# Substitutions in a minibinder against a PemK/MazF family toxin

The binder covered a patch of strands and loops on a type II toxin-antitoxin system PemK/MazF family toxin from Faecalibacillus. This surface combined positively charged arginines and lysines with a glutamate and the nonpolar side chains of tryptophan, leucine and methionine.

Target sequence: MYSICGSVANKYHYCDVFWVDLNNKCTGYYQHKQSGLRPCIIVSNDFNNSFCDLVTIIPVTTKKDNLPQHRSIMLRGRKNYILPEQITTIPKKWLKEKMCHLNDANIQEVKMSMKIQYNL

Starting binder, 75 residues: VSEADDYGLNRAQAIERVELRLAELREAVRQGKSDDEIDEIVDAAYRAIERNGLQNDPEVMAAYQRVLAVYEAWQ

Backbone model:
């Protein structure tokens, strides 16, 4: 027996990293894109992730700069920098494959990145 | 190299797929492709591994380490 009242098992958790297709954010101007897949960290809490159609994400990049809020974490053997200023809310359907769930040390870096960016 | 063929691979096939990405990466470095293009090749190599649940396979990951070695030398 299956309940359809939105009690589907949640597969999106705080500090999961997903490949996200950001090409869907275009205004119709884009004719050709090679790949829009970016690693993004879910930063909305698990209650939101279970019951809302939207999740909040922060992207990462391999491109270093010297901003203190761009805390580093290791993903897939490469150093990545958290971009908390690029926080955004997206539909769950833009989340493609799950890459991983962050370990505790990396979760602390996400928290520090946000604390620095937003004076928390 | 298309990502459509990244699914349902055993160990040997996954290694072959990663080695195709390694060849693609070496050519992209030789041609002076952009940072974004090079990053995408490395990302695609990893996605081929994760789509088959082989992230903990030491032989597949050794192939991926060869991709990372080229990437790190290019930086």
């Amino acid at each position: 027996m299956y309940s359809i009242c939105g009690s589907v098992a949640n597969k999106y958790h705080y500090c999961d990293v997903f490949w996200v297709d950001l090409n869907n954010k275009c205004t119709g101007y884009y004719q050709h894109k090679q790949s829009g897949l970016r690693p993004c960290i879910i930063v909305s809490n698990d209650f939101n992730n279970s019951f809302c159609d939207l999740v909040t994400i922060i992207p990462v990049t391999t491109k270093k700069d010297n901003l203190p809020q761009h805390r580093s974490i290791m993903l897939r053997g490469r150093k990545n920098y958290i971009l908390p200023e690029q926080i955004t809310t997206i539909p769950k359907k833009w989340l493609k494959e799950k890459m991983c769930h962050l370990n505790d040390a990396n979760i602390q870096e996400v928290k520090m990145s946000m604390k620095i960016q937003y004076n928390l | 190299v298309s990502e459509a063929d990244d699914y349902g691979l055993n160990r040997a096939q996954a290694i072959e797929r990663v080695e195709l990405r390694l060849a693609e990466l070496r050519e992209a470095v030789r041609q002076g492709k952009s940072d974004d293009e090079i990053d995408e090749i490395v990302d695609a190599a990893y996605r081929a591994i994760e789509r088959n649940g082989l992230q903990n396979d030491p032989e597949v990951m050794a192939a991926y380490q060869r991709v990372l070695a080229v990437y790190e030398a290019w930086q």

The structures were modeled rather than measured, so every effect on binding should be read as a prediction.

Binder helix 2 supplied most of the starting interface, reaching from target K63 and R78 across W19 to E97. Helix 3 lay against target R76, G77 and R78. Each design was made from, and compared with, the working design, meaning the best one up to that point.

## D39E

D39E, in binder helix 2, was predicted to diminish binding. The aspartate had hydrogen-bonded to target T62 and formed salt bridges with target K63 and R78, whereas the variant could not be placed reliably. Glutamate keeps the charge but adds a methylene group, which suggested that reach mattered here.

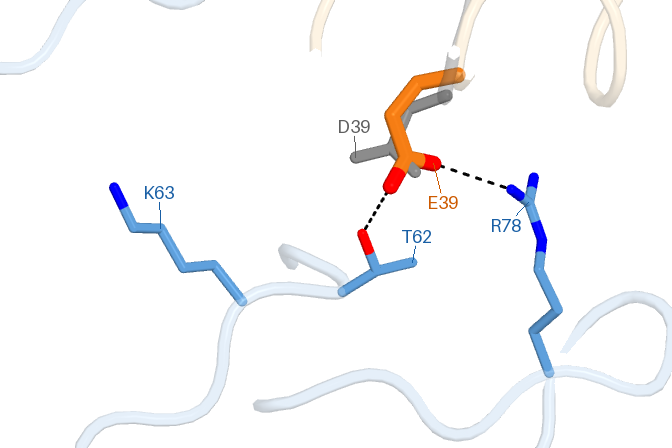
D39E, with the old side chain in gray, the new one in orange, and target T62, K63 and R78 in blue. Only one of the repeated predictions is pictured each time, with dashes for its possible hydrogen bonds; some don't hold up in repeat predictions, and the text doesn't count them.

## D35E

Predicted affinity held about steady with D35E in helix 2. The aspartate had only grazed target K63. The longer glutamate rested against it, but binder D39 lost its salt bridge to that lysine, so the changes may have offset each other. The substitution was not kept.

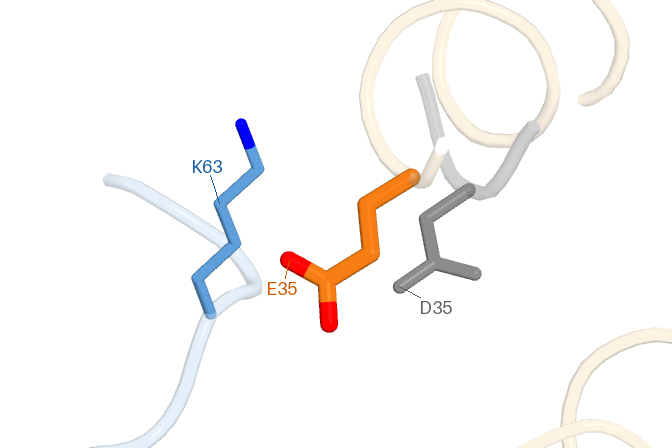
D35E beside target K63.

## D39Y

With D39Y, predicted affinity fell sharply, and no dependable binding mode emerged. A bulky, neutral tyrosine cannot reproduce the aspartate's salt bridges to target K63 and R78. Together with D39E, this pointed to a site suited to a short, acidic side chain.

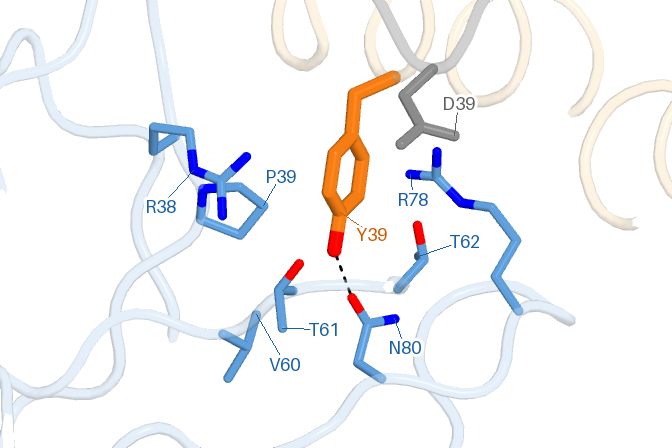
D39Y among target residues including T61, T62, R78 and N80.

## E50L

E50L, further along helix 2, was predicted to boost binding. The glutamate had hydrogen-bonded to target W19 but sat close to the like charge of target E97. Leucine made only glancing contact with target W19, E97, K98 and M99, so relief from repulsion probably outweighed the lost hydrogen bond. This became the working design.

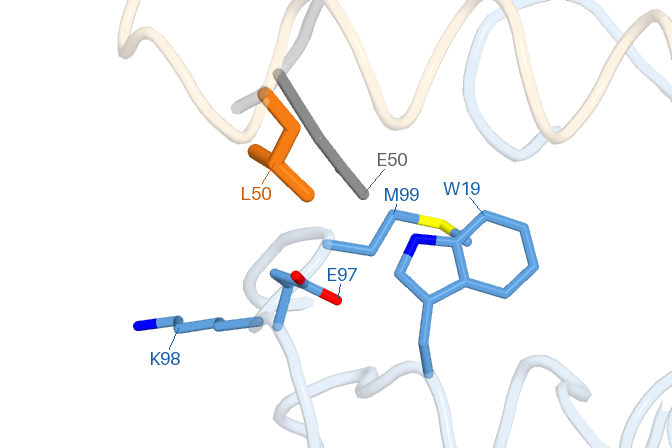
E50L with target W19, E97, K98 and M99.

## L50Y

L50Y caused a large drop in predicted affinity. Of the leucine's light contacts with target W19, E97, K98 and M99, tyrosine retained only the one with K98. Both residues are neutral, so removing the charge was apparently not enough: the side chain also had to fit. Leucine stayed.

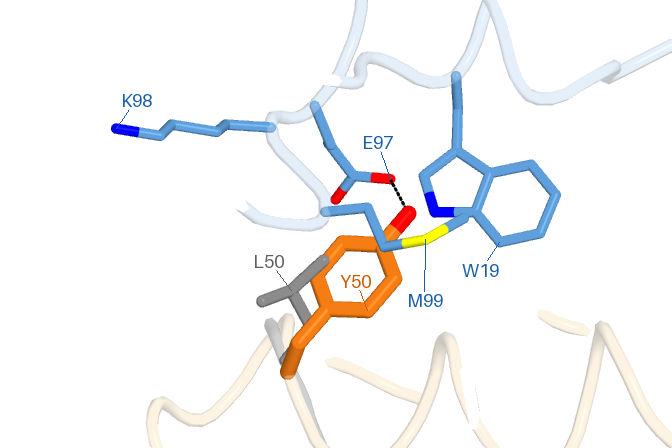
L50Y near target W19, E97, K98 and M99.

## R47V

Predicted affinity fell with R47V in helix 2. The arginine had lain against target W19 and L37, while valine reached only W19. Although arginine ends in a charge, its long stem can cover nonpolar surface, and the short, branched valine probably covered too little.

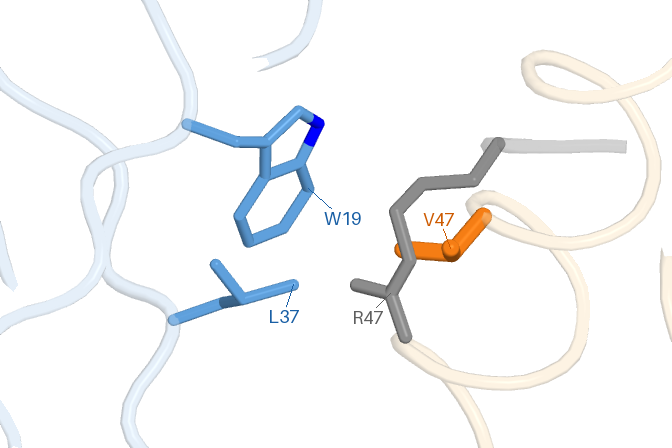
R47V with target W19 and L37.

## D36E

D36E, also in helix 2, left predicted binding essentially unchanged. The aspartate's salt bridge to target K63 disappeared, and the glutamate found no lasting partner. That bridge seemed to contribute little, as is common for charge pairs exposed to water. The working design kept D36.

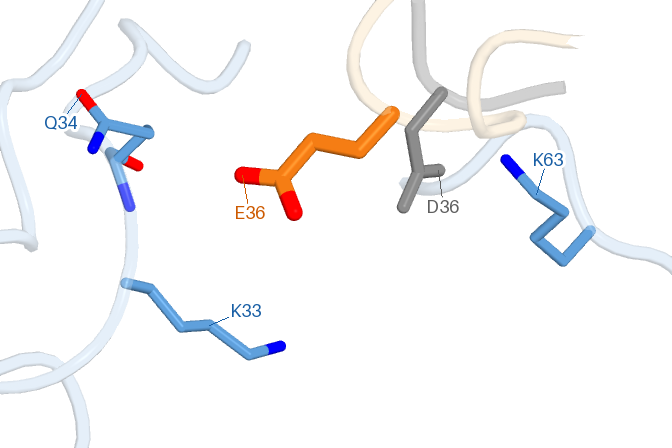
D36E alongside target K33, Q34 and K63.

## R51Y

R51Y was predicted to diminish binding greatly. This helix 2 arginine had leaned on target E97 and formed a salt bridge with it. With tyrosine, the binder's placement became uncertain, plausibly because a neutral ring could not replace that charge pairing.

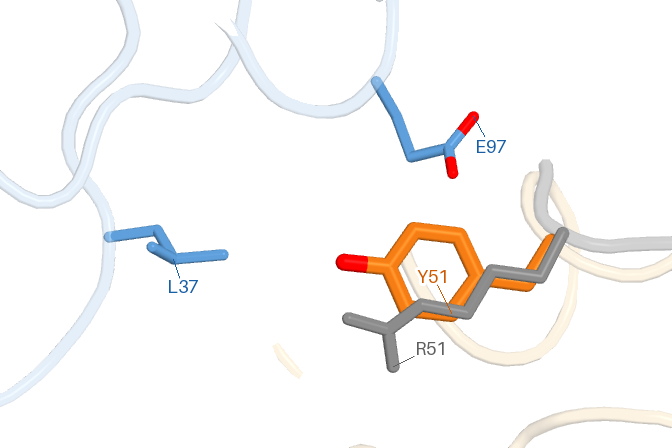
R51Y with target L37 and E97.

## Y46L

Predicted affinity fell steeply with Y46L in helix 2. The tyrosine had both packed against target R76 and hydrogen-bonded to it, and the variant yielded no trustworthy complex. Leucine has no polar group to offer an arginine, which may explain the loss.

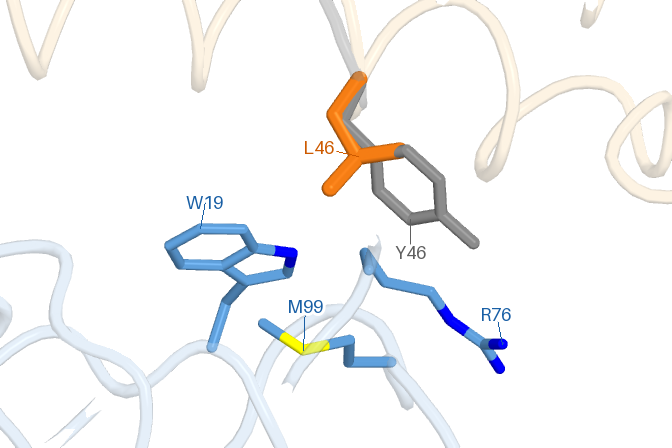
Y46L laid onto the earlier design's pose, with target W19, R76 and M99.

## Y64R

Y64R, in helix 3, was predicted to diminish binding severely. The tyrosine had hydrogen-bonded to the backbone of target R76, but the arginine's contacts could not be established. Beyond removing that tyrosine, the substitution brought a positive charge toward target R76 and R78, where repulsion was likely.

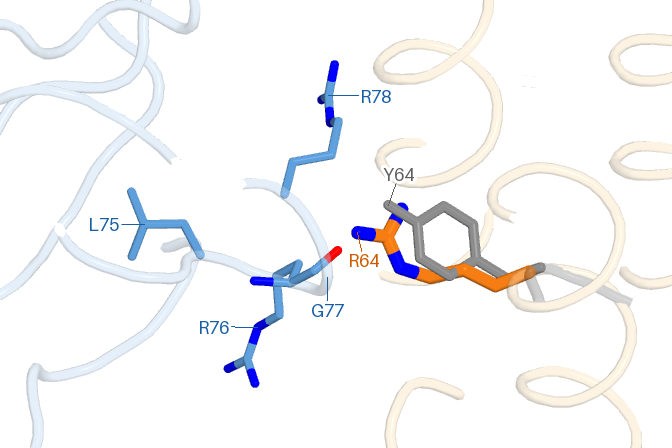
Y64R overlaid on the earlier design's pose, beside target L75, R76, G77 and R78.

## D43R

D43R, in the middle of helix 2, sent predicted affinity far down. The aspartate had rested on target W19 and formed a salt bridge with target R78. The variant had no well-defined position on the target, consistent with a charge reversal that turned attraction to R78 into repulsion.

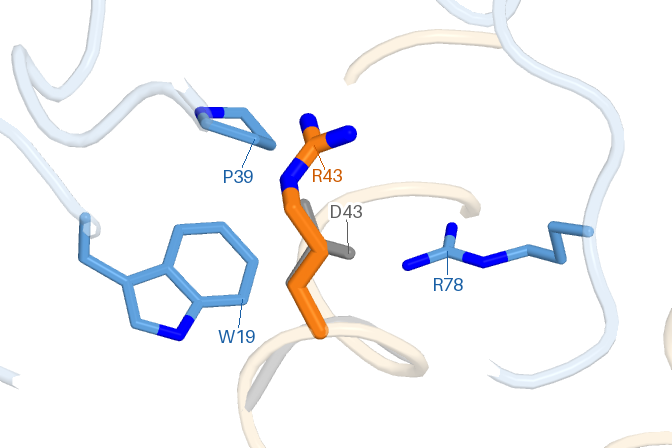
D43R superimposed on the earlier design's pose, with target W19, P39 and R78.

## Y71Q

Y71Q in helix 3 was predicted to diminish binding. The tyrosine had packed against target R78, and glutamine kept that contact while adding a hydrogen bond. The contacts alone therefore did not explain the decline, though a broad aromatic ring may suit arginine's flat charged group better than a flexible amide does.

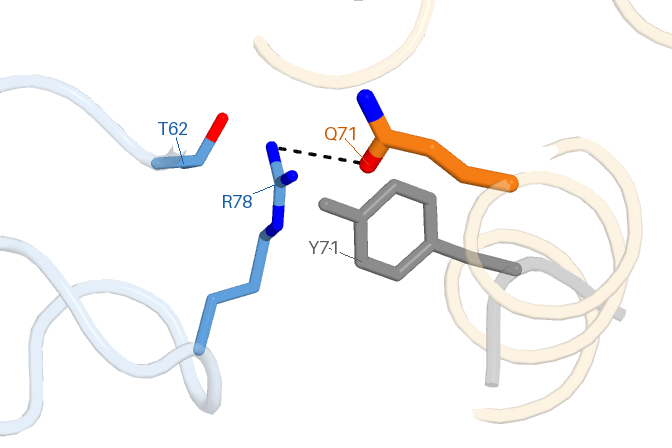
Y71Q near target T62 and R78.

## D43W

Predicted affinity fell with D43W. Tryptophan gave up the salt bridge to target R78 but spread over target W19, P39, L75, R78 and M99, while binder Y71 gained a hydrogen bond to R78. The wider packing may have made this less damaging than D43R, yet it apparently did not repay the lost charge pair.

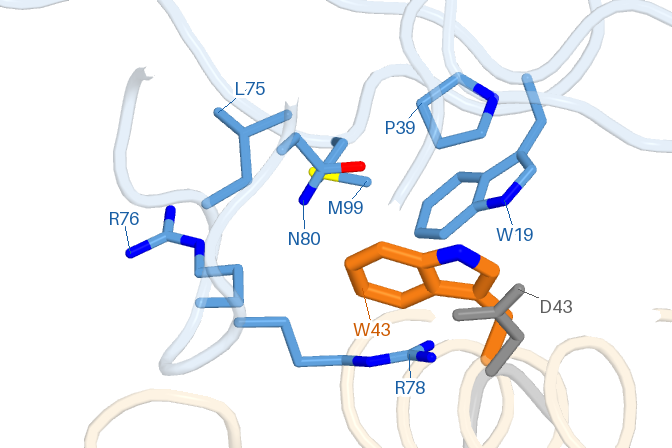
D43W among target residues including W19, P39, L75, R78 and M99.

## E72N

E72N in helix 3 made no appreciable difference to predicted affinity. The glutamate had merely brushed target G77, and asparagine made no persistent contact, so the position appeared peripheral. The working design still carried E50L alone.

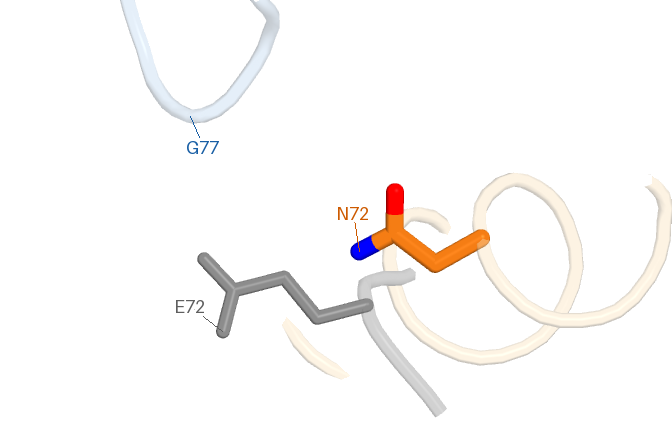
E72N beside target G77.

## R51E

R51E produced a steep fall in predicted affinity. It put an acid where the arginine had paired with target E97, and the modeled complex became unreliable. Since neutral tyrosine had also fared badly, a positive charge seemed important here.

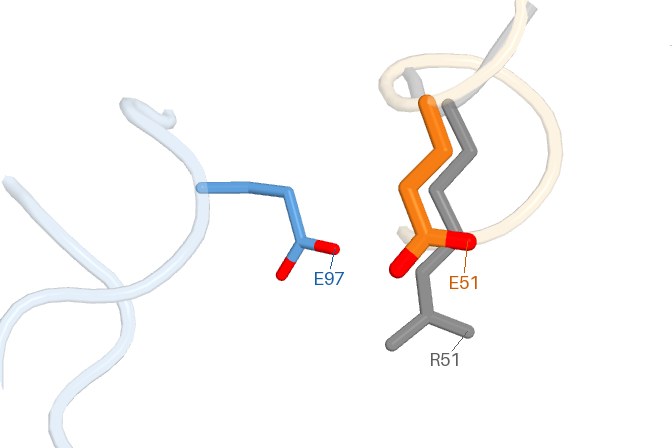
R51E laid onto the earlier design's pose, with target E97.

## L68K

L68K in helix 3 was predicted to diminish binding drastically. The leucine had nestled against target G77 and R78, whereas the lysine variant could not be positioned with confidence. The likely cost was trading a nonpolar contact for a positive charge next to an arginine.

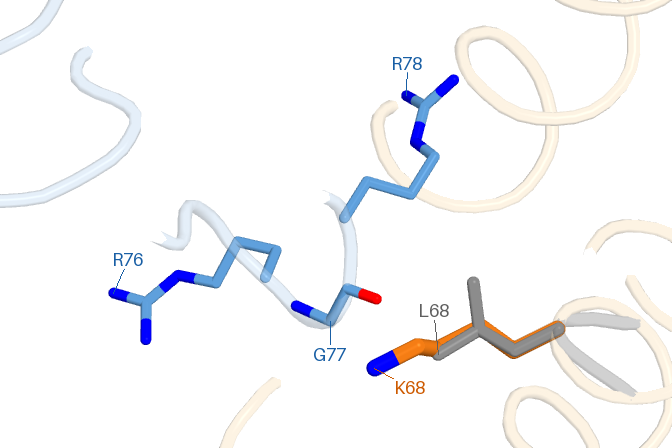
L68K overlaid on the earlier design's pose, near target R76, G77 and R78.

## Y46D

Predicted affinity rose sharply with Y46D. Aspartate still packed against target R76 and replaced the tyrosine's hydrogen bond with a salt bridge. Elsewhere, binder L50 settled against target M99, and binder Y64 lost its hydrogen bond to the R76 backbone.

The order at position 46, with aspartate above tyrosine and tyrosine above leucine, suggested that target R76 favored a polar partner and especially an acidic one. Y46D joined E50L in the working design.

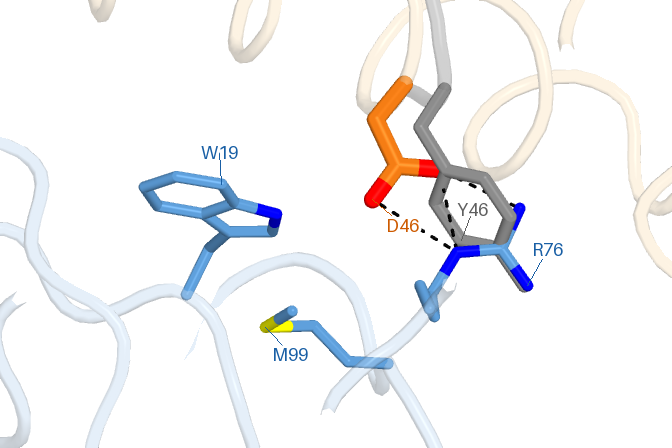
Y46D with target W19, R76 and M99.

## D43V

D43V was predicted to diminish binding greatly. The aspartate's contact with target W19 and salt bridge to target R78 gave way to an uncertain arrangement. Valine offers neither aspartate's charge nor tryptophan's broad surface, so it probably had little to compensate with. D43 was retained.

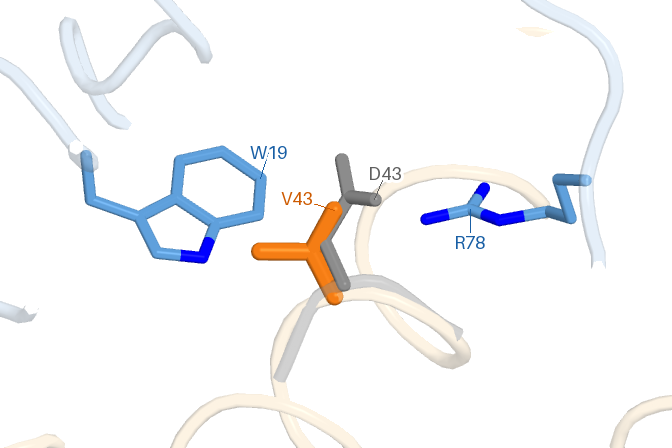
D43V superimposed on the earlier design's pose, with target W19 and R78.

## The resulting design: E50L+Y46D

The best design overall was E50L+Y46D. Its predicted affinity was far above that of the starting binder, and its interface was modeled with confidence.

Final sequence: VSEADDYGLNRAQAIERVELRLAELREAVRQGKSDDEIDEIVDAADRAILRNGLQNDPEVMAAYQRVLAVYEAWQ

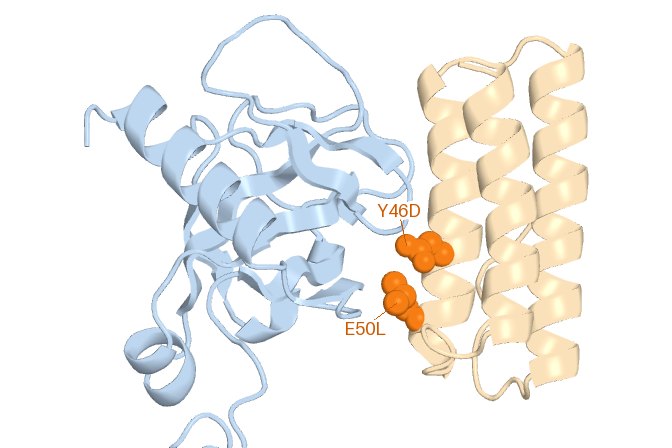
The whole final complex, with the target in pale blue, the binder in pale orange and the E50L+Y46D side chains as orange spheres.

## What this target wanted from a binder

The predictions favored short acidic side chains on helix 2 facing the target's basic residues: binder D39 at target T62, K63 and R78, binder D43 at target R78, and binder D46 at target R76. Near target E97 the preference changed, with positively charged binder R51 pairing with that acid and neutral binder L50 fitting against it and target M99.

Packing completed the favored interface. The long binder R47 covered target W19 and L37, while nonpolar L68 and aromatic Y71 on binder helix 3 lay against target R78. Binder positions 35, 36 and 72 tolerated the mild substitutions tried, without predicted gain.

The predictions argued against positive charges at binder positions 43, 64 and 68, and against acids at 50 and 51, all of which lay near like charges on the target. They also disfavored larger side chains at 39, tyrosine at 50 or 51, valine at 47, glutamine at 71, and nonpolar residues at 43 or 46, where an aspartate could pair with a target arginine.